Student: What surface does this minibinder cover?

Tutor: A long, mostly helical face of FlgB, a flagellar basal body rod protein from Eubacteriales. The binder's two helices lie along a mixture of hydrophobic and polar side chains. All structures and binding effects here are computed estimates that experiments would have to confirm.

Student: The target sequence is: MVFDRLFTQNRILETAMQATQYKNQVILNNMANIDTPNYKKKTVEFENTLSKAIEETKKTGIDHMGTVMPNIKVSAKQNSTTLDGNSVDIETEMIDFYKNSTKYDFIVNSVLSNSNVTNTVYSTFK

The starting binder is: DDDDDDDDDEEIKKLAKRLAPKFLKENLELLQEFKKKLEKKNSKKSPRILRFLKGIIAIFSHRMKKILQ

Predicted starting complex, target first:
């Protein structure tokens, strides 16, 4: 079923903000476990499925935003400098949290400045 | 098409003005909860992490004030 432009843009904006919030929660959970022996950090990747869902929605005129799924990976990467088996690098987590938060800020400011929502979200997460 | 686009742009701005404070508030609550938990820990790593968190909280608080204006 083909949805109008406003419904599609609302879905894209809501989905992007919800995914960004979920990623922030995962990063904060990693930070909370900085002192947990043998903890393996979790990472969230959703940008590929988000950009593909936007492409399919534009191509077909059918809402594909329900196909956006966070890809959660548990890092087995072992830091050679960490003797307790913890894979969390706190400086990396802090940078990733800041970068993810900056994407959110860019989307909001761009939408309020009359930027196209679909293009803004696509370029931010592609 | 342009007339429809103009109406849609105003509705999406209303949506952004509703959603942005909600997500900023949720992020601020998470950051402040994590900050409180970290303050209760006696960890040598806490001062650097606390400085970072205070900076991020200030950024989000500033963004929320700007959006609400």
């Amino acid at each position: 079923m083909v949805f109008d432009r406003l419904f599609t843009q609302n879905r894209i904006l809501e989905t992007a903000m919800q995914a960004t919030q979920y990623k922030n929660q995962v990063i904060l959970n990693n930070m909370a476990n900085i002192d947990t022996p043998n903890y393996k950090k979790k990472t969230v990747e959703f940008e590929n499925t988000l950009s593909k869902a936007i492409e399919e929605t534009k191509k077909t005129g059918i809402d594909h935003m329900g196909t956006v799924m966070p890809n959660i990976k548990v890092s087995a990467k072992q830091n050679s400098t960490t003797l307790d088996g913890n894979s969390v690098d706190i400086e990396t987590e802090m940078i990733d949290f800041y970068k993810n938060s900056t994407k959110y800020d860019f989307i909001v400011n761009s939408v309020l400045s009359n930027s196209n929502v679909t293009n803004t979200v696509y370029s931010t997460f592609k | 098409d342009d007339d429809d686009d103009d109406d849609d742009d105003e509705e999406i701005k209303k949506l952004a003005k509703r959603l942005a404070p909600k997500f900023l508030k949720e992020n601020l609550e998470l950051l402040q909860e994590f900050k409180k938990k970290l303050e209760k820990k006696n960890s040598k790593k806490s001062p650097r992490i606390l400085r970072f968190l205070k900076g991020i909280i200030a950024i989000f608080s500033h963004r929320m004030k700007k959006i609400l204006q």

Tell me whether the binder's Lys41Gln variant gains or loses affinity.

Tutor: Neither; predicted affinity is about unchanged. Lys41, in the first helix, hydrogen bonds to the backbone of target Ala32, while glutamine finds no lasting partner. That bond seems dispensable. The starting design remains our baseline, the best so far.

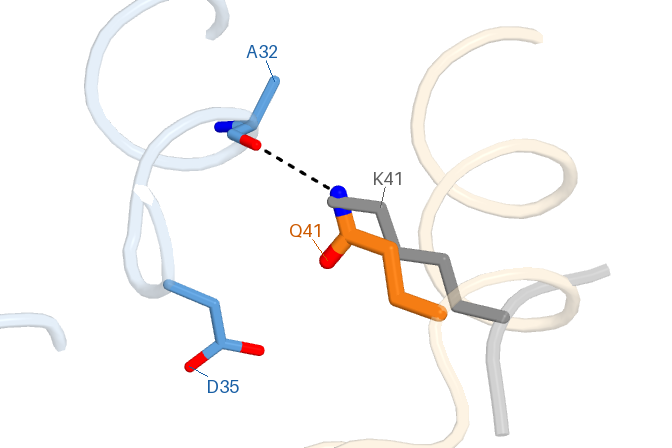
Lys41Gln near target Ala32 and Asp35, with the old side chain gray, the new one orange and target residues blue. These views use one predicted model apiece and draw its polar contacts as dashes; the text goes by what most predictions agree on, which may be fewer bonds.

Student: Does Leu30Lys raise, lower or preserve binding?

Tutor: It raises predicted binding and joins the baseline. Leucine in the first helix rests against target Gln25 and Leu28. Lysine keeps the Leu28 contact, and binder Lys41 gains a salt bridge to target Asp35. Lysine may suit this partly polar patch because its carbon chain can pack while its charged tip stays hydrated.

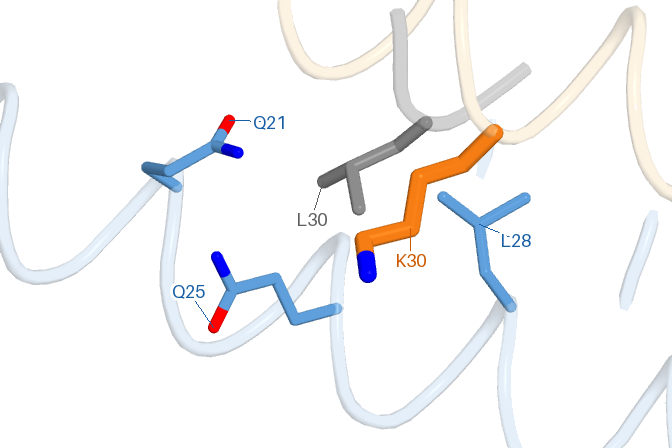
Leu30Lys beside target Gln21, Gln25 and Leu28.

Student: Is Arg63His a stronger binder than the baseline?

Tutor: No, it is predicted to be equivalent. In the second helix, both residues lie against target Asp105. Histidine adds a hydrogen bond there, and binder Asp8 gains a salt bridge to target Arg5, without evident benefit. Arg63 stays.

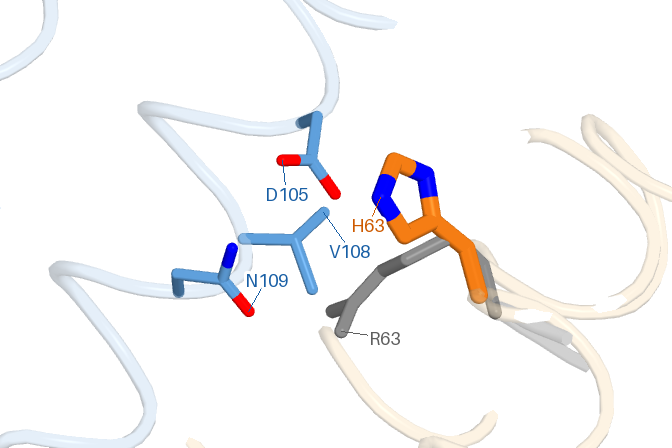
Arg63His beside target Asp105, Val108 and Asn109.

Student: Is Leu31Arg + Arg48Tyr + Leu53Phe an upgrade or a downgrade?

Tutor: A large predicted downgrade. In the baseline, Leu31 nestles against target Leu28 and Phe97, Arg48 pairs with target Glu91, and Leu53 grazes target Met31. This candidate cannot be placed reliably, so its contacts are unknown. Burying a charge at position 31 could be costly, but the three changes cannot be separated here.

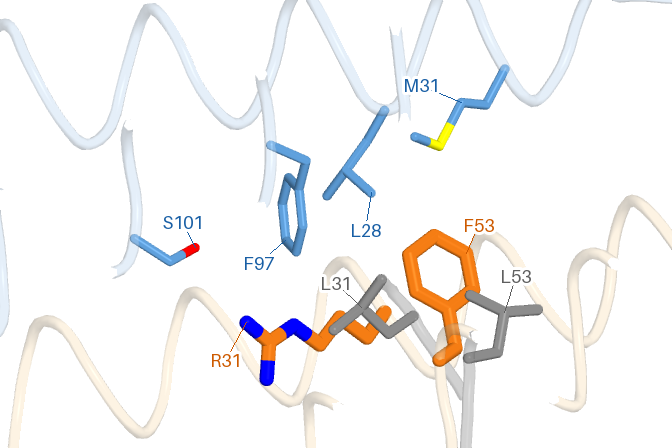
Leu31Arg and Leu53Phe with target Leu28, Met31, Phe97 and Ser101.

Student: Would Asp5Ala + Phe34His + Arg48Lys be a gain or a loss?

Tutor: Neither one in the predictions, so none is kept. Ala5 gives up the salt bridge to target Arg5, while Lys48 preserves the one to target Glu91. His34 trades packing on target Met31 and Ala32 for packing and a backbone hydrogen bond at target Leu28. These positions appear tolerant, though effects could cancel.

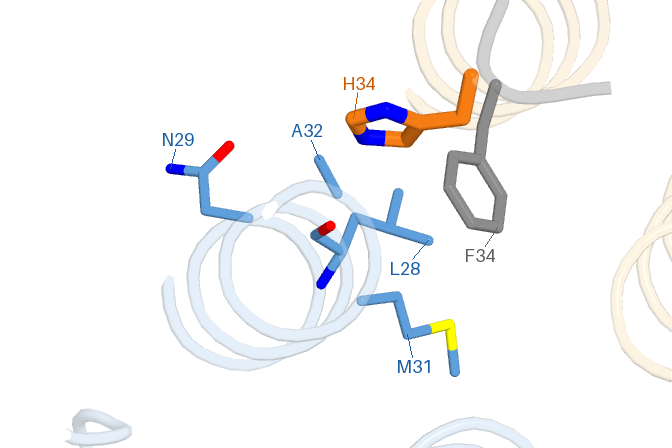
Phe34His among target Leu28, Asn29, Met31 and Ala32.

Student: Tell me whether Ile12Met + Phe23Leu + Asn27Ser gains or loses affinity.

Tutor: It loses a great deal of predicted affinity. All three sit in the first helix. Met12 exchanges target Val111 for Leu6, and Leu23 leaves target Thr20 and Asn24 while picking up Met17. Ser27 keeps a hydrogen bond to target Gln21 but loses target Asn24 and Phe97, perhaps for lack of reach. Any of these could contribute.

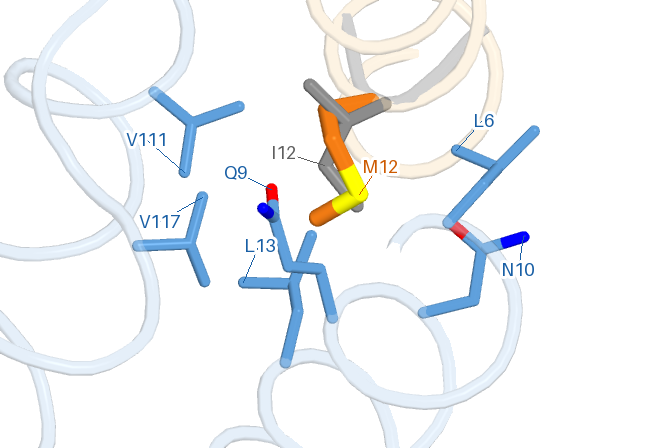
Ile12Met among target Leu6, Gln9, Asn10, Leu13, Val111 and Val117.

Student: Does Asn27Lys raise, lower or preserve binding?

Tutor: It lowers predicted binding. Asparagine hydrogen bonds to target Gln21 and Asn24 and touches Phe97, whereas lysine only brushes its neighbors. The binder also shifts, and its Ile12 loses target Asn10 and Val111. A compact amide that both donates and accepts hydrogen bonds probably fits better than a long, charged donor.

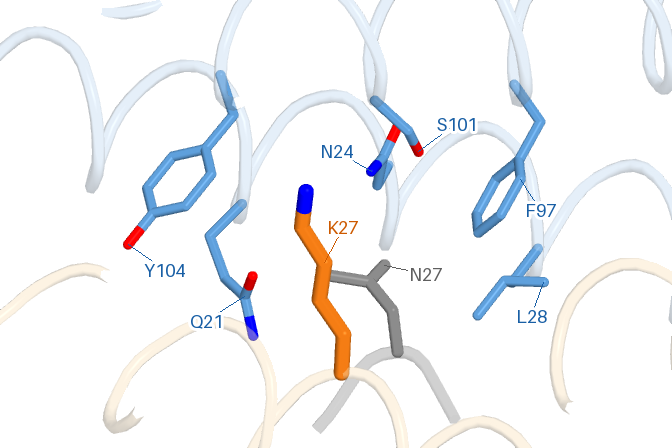
Asn27Lys near target Gln21, Asn24, Phe97 and Tyr104.

Student: Is Lys13Glu + Ala16Leu + Glu26Gly stronger than the baseline?

Tutor: No, it is predicted to be far weaker. Glu13 loses the hydrogen bond to target Asn114, and Gly26 loses the one to target Gln21. Where Ala16 touches just target Val111, leucine also meets target Leu13, Met17, Val108 and Leu112. That could mean crowding, and glycine can destabilize a helix, but no single cause is established.

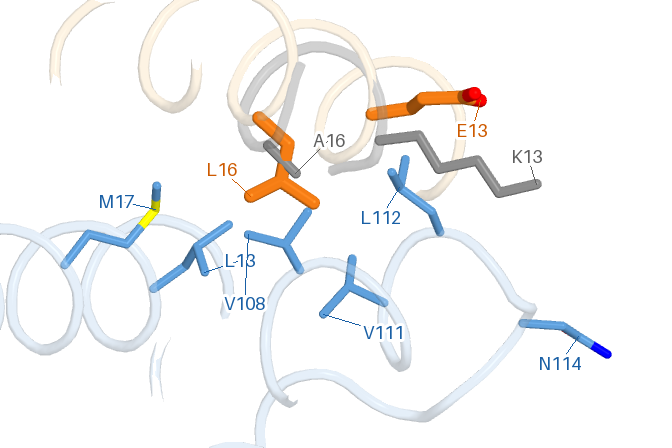
Ala16Leu and Lys13Glu with target Leu13, Met17, Val111, Leu112 and Asn114.

Student: Is Asp5Pro an upgrade or a downgrade?

Tutor: Neither; a predicted sideways move, so Asp5 stays. Proline, near the start of the first helix, loses the salt bridge to target Arg5 and hardly reaches it. As with alanine, this suggests that the charge pair adds little.

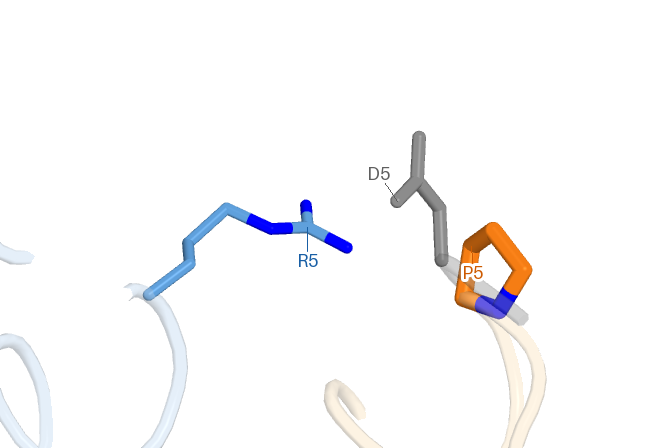
Asp5Pro beside target Arg5.

Student: Would Ile49Val be a gain or a loss?

Tutor: Neither one, as modelled. Isoleucine in the second helix leans on target Ile90, and valine touches both Ile90 and Met94. Either branched hydrophobic residue seems adequate for this greasy patch, and Ile49 remains.

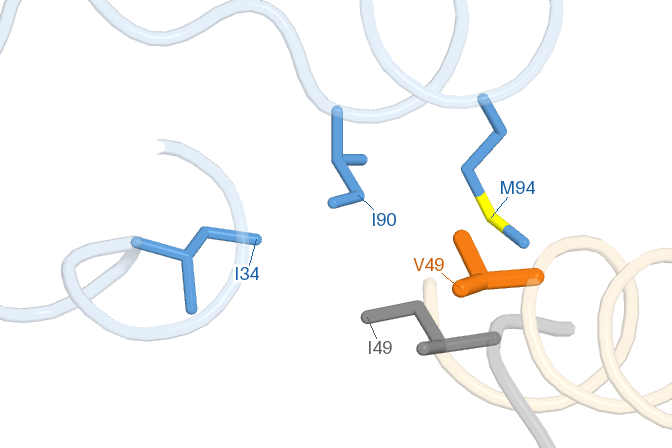
Ile49Val near target Ile34, Ile90 and Met94.

Student: Tell me whether Ile12Met alone gains or loses affinity.

Tutor: It loses predicted affinity. Methionine retains target Gln9, Asn10, Leu13 and Val117, again swapping Val111 for Leu6. Its flexible, unbranched chain may fit less snugly. The loss is smaller than with Phe23Leu + Asn27Ser added, suggesting that pair does further harm.

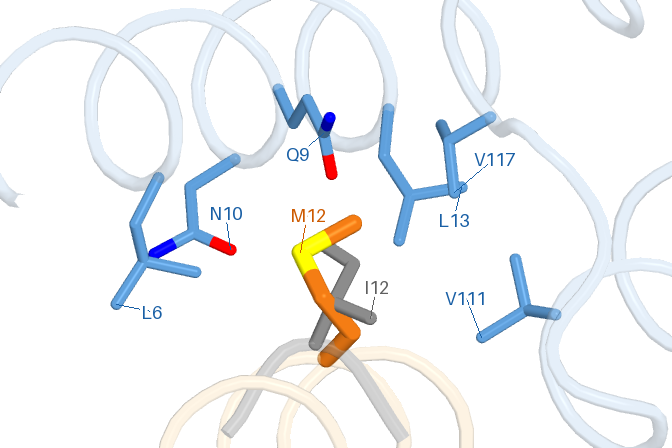
Ile12Met with target Leu6, Leu13, Val111 and Val117.

Student: Does Lys17Arg raise, lower or preserve binding?

Tutor: It preserves predicted binding. Both residues reach from the first helix to target Leu112, presumably using their carbon chains, so the type of charged tip seems unimportant. The baseline keeps lysine.

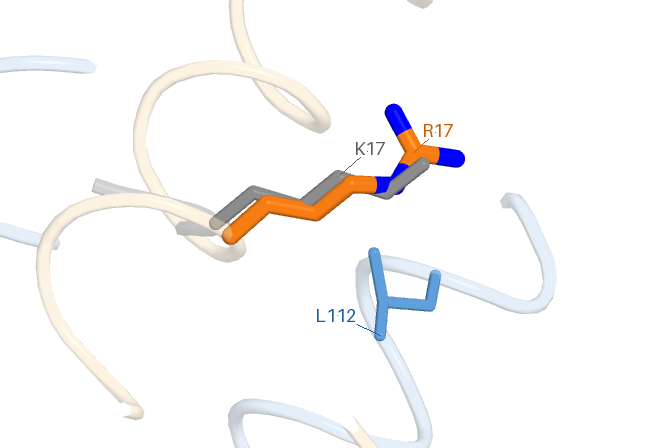
Lys17Arg beside target Leu112.

Student: Is Leu31Tyr a stronger binder than the baseline?

Tutor: No, far weaker by prediction. Leucine fits against target Leu28 and Phe97, but with tyrosine no dependable bound arrangement emerges. The site probably has little room for a larger, polar-tipped residue, which would also fit the candidate containing Leu31Arg.

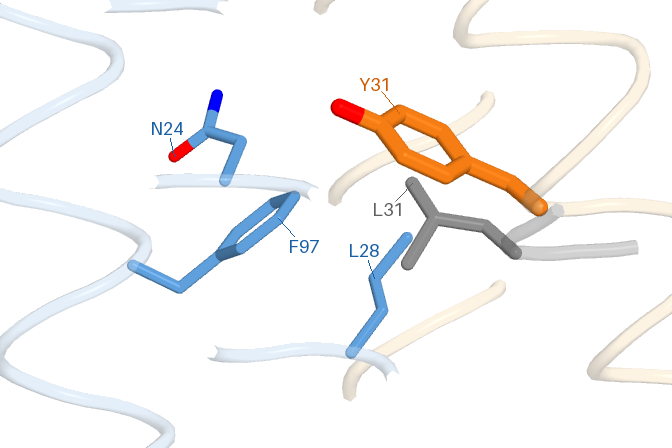
Leu31Tyr near target Asn24, Leu28 and Phe97.

Student: Is Phe23Gln an upgrade or a downgrade?

Tutor: A large predicted upgrade, and the new baseline. Phenylalanine lies against target Thr20, Gln21, Asn24 and Tyr104, all bearing polar groups. Glutamine still packs against Gln21 and Tyr104 and adds hydrogen bonds with both, the Gln21 bond involving backbone. Binder Lys30 also gains hydrogen bonds to target Gln25 and Asn29. An amide likely satisfies polar partners that a phenyl ring merely covers.

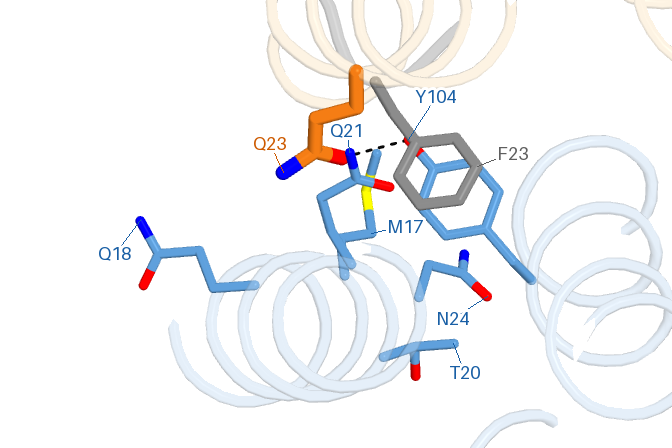
Phe23Gln among target Thr20, Gln21, Asn24 and Tyr104.

Student: Would Ile12Arg + Leu31Phe + Phe60His be a gain or a loss?

Tutor: A large predicted loss. Arg12 hydrogen bonds to target Gln9 but gives up target Leu6, Asn10 and Val111. Phe31 keeps leucine's partners, and His60 holds target Phe97 while losing Ser101. Charge in a largely hydrophobic site at 12, or bulk at 31, could be responsible, though neither is isolated.

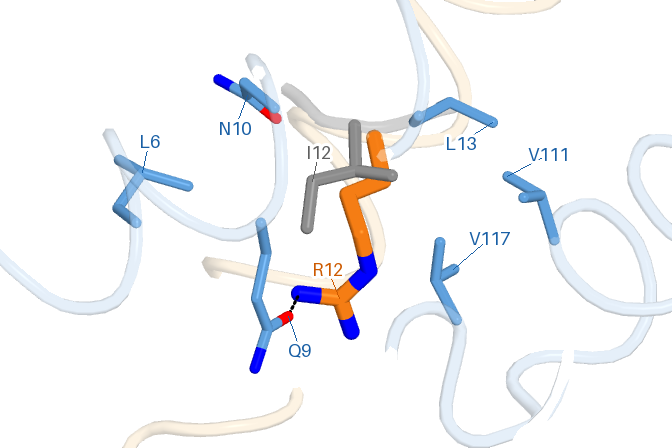
Ile12Arg among target Leu6, Gln9, Asn10, Val111 and Val117.

Student: Tell me whether Lys13His + Gln23Asp + Phe34Thr gains or loses affinity.

Tutor: Predicted affinity falls sharply. His13 loses the hydrogen bond to target Asn114. Asp23 still bonds to target Tyr104 but loses the backbone bond with Gln21, and binder Asn27 loses its bonds to target Gln21 and Gln25. Thr34 keeps only target Ala32 from a broader hydrophobic patch. Aspartate, shorter and lacking a side-chain donor, may unsettle the polar network, but its share is uncertain.

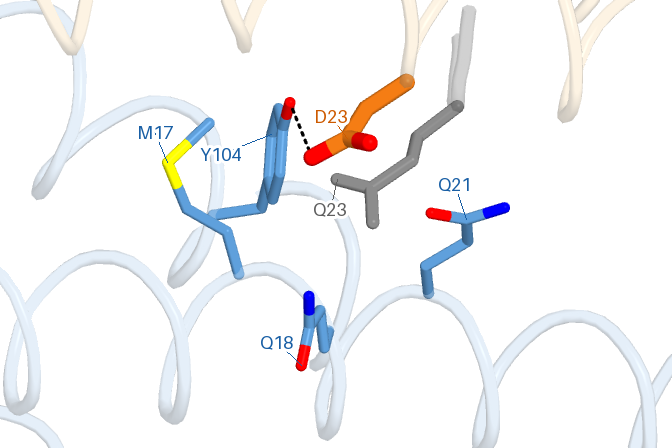
Gln23Asp near target Met17, Gln18, Gln21 and Tyr104.

Student: Does Ile12Leu + Ile56Gln + Ile67Val raise, lower or preserve binding?

Tutor: It raises predicted binding, so all three enter the baseline. Leu12 gains target Leu13 and releases Val111 and Val117, while binder Lys13 picks up target Val111. In the second helix, Gln56 touches target Phe97 as isoleucine does, and position 67 stays at the fringe near target Val108. With contacts both gained and lost, the source of the benefit is unclear.

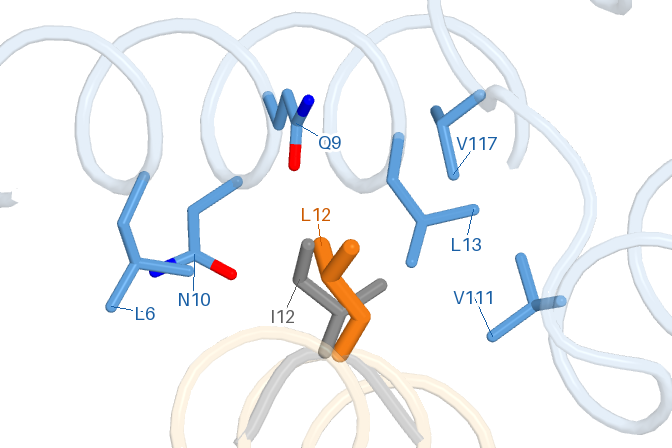
Ile12Leu with target Leu6, Leu13, Val111 and Val117.

Student: Is Asp5Phe + Leu12Phe + Leu19Val stronger than that baseline?

Tutor: No, it is expected to be weaker. Phe5 loses the salt bridge to target Arg5, Phe12 trades target Leu13 for Val117, and the shorter Val19 keeps target Met17 but loses Glu14. Since position 5 tolerates other replacements, 12 and 19 are the likelier causes.

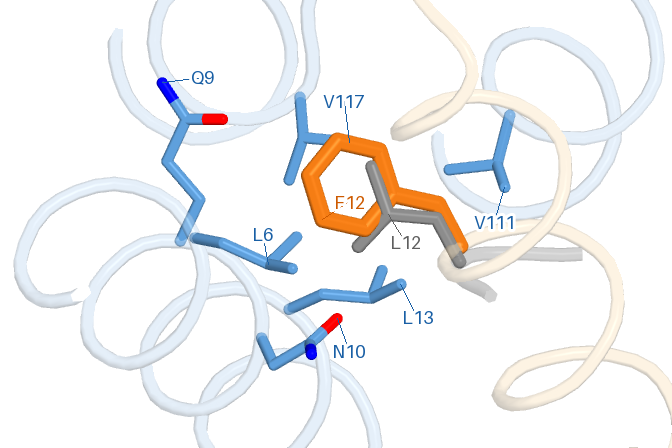
Leu12Phe among target Leu6, Gln9, Asn10, Leu13 and Val117.

Student: Is Phe34Val an upgrade or a downgrade?

Tutor: Neither; the prediction is a sideways move. Valine preserves packing against target Met31 and Ala32, and binder Lys37 gains a hydrogen bond to that alanine's backbone. The ring seems unnecessary, though Phe34 stays.

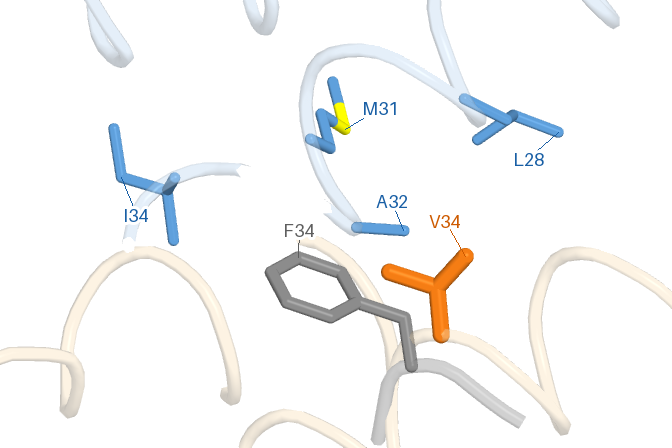
Phe34Val near target Leu28, Met31, Ala32 and Ile34.

Student: Which design is best overall?

Tutor: The one carrying Ile12Leu + Phe23Gln + Leu30Lys + Ile56Gln + Ile67Val. It is predicted to bind far better than the start, with a confidently modelled interface.

Its sequence is: DDDDDDDDDEELKKLAKRLAPKQLKENLEKLQEFKKKLEKKNSKKSPRILRFLKGQIAIFSHRMKKVLQ

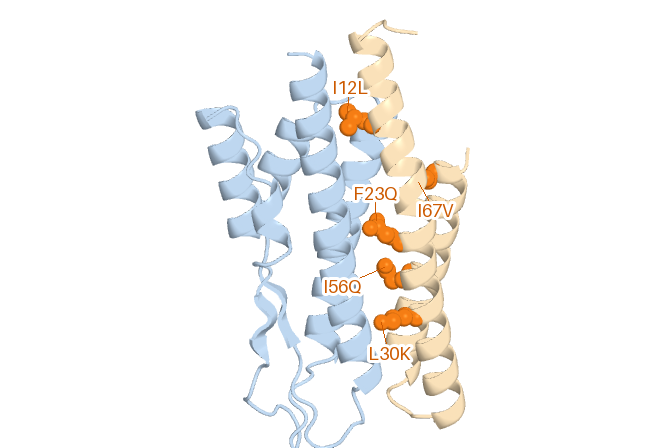
The final complex, with the target pale blue, the binder pale orange and side chains that differ from the start as orange spheres.

Student: What does this target want from a binder?

Tutor: The predictions favor a first helix with a polar middle between hydrophobic anchors. In the middle, Gln23 and Asn27 offer neutral amides to target Gln21, Gln25 and Tyr104, while Lys30 packs on target Leu28 and bonds to Gln25 and Asn29. The anchors are leucine or isoleucine at 12, near target Leu6 and Leu13, and leucine at 31, against target Leu28 and Phe97.

The second helix adds packing around target Phe97 through Phe52 and Phe60, and salt bridges to target Glu91 and Asp105 through Arg48 and Arg63. Binder positions 5, 17, 34, 41, 49 and 63 each tolerate a replacement without predicted benefit.

The predictions argue against methionine at 12, lysine at 27 and especially tyrosine at 31. More tentatively, because the evidence comes from combined changes, they favor keeping Lys13, a small Ala16, Leu19 and Glu26, and avoiding charge at 12, 23 and 31 or aromatic rings at either anchor.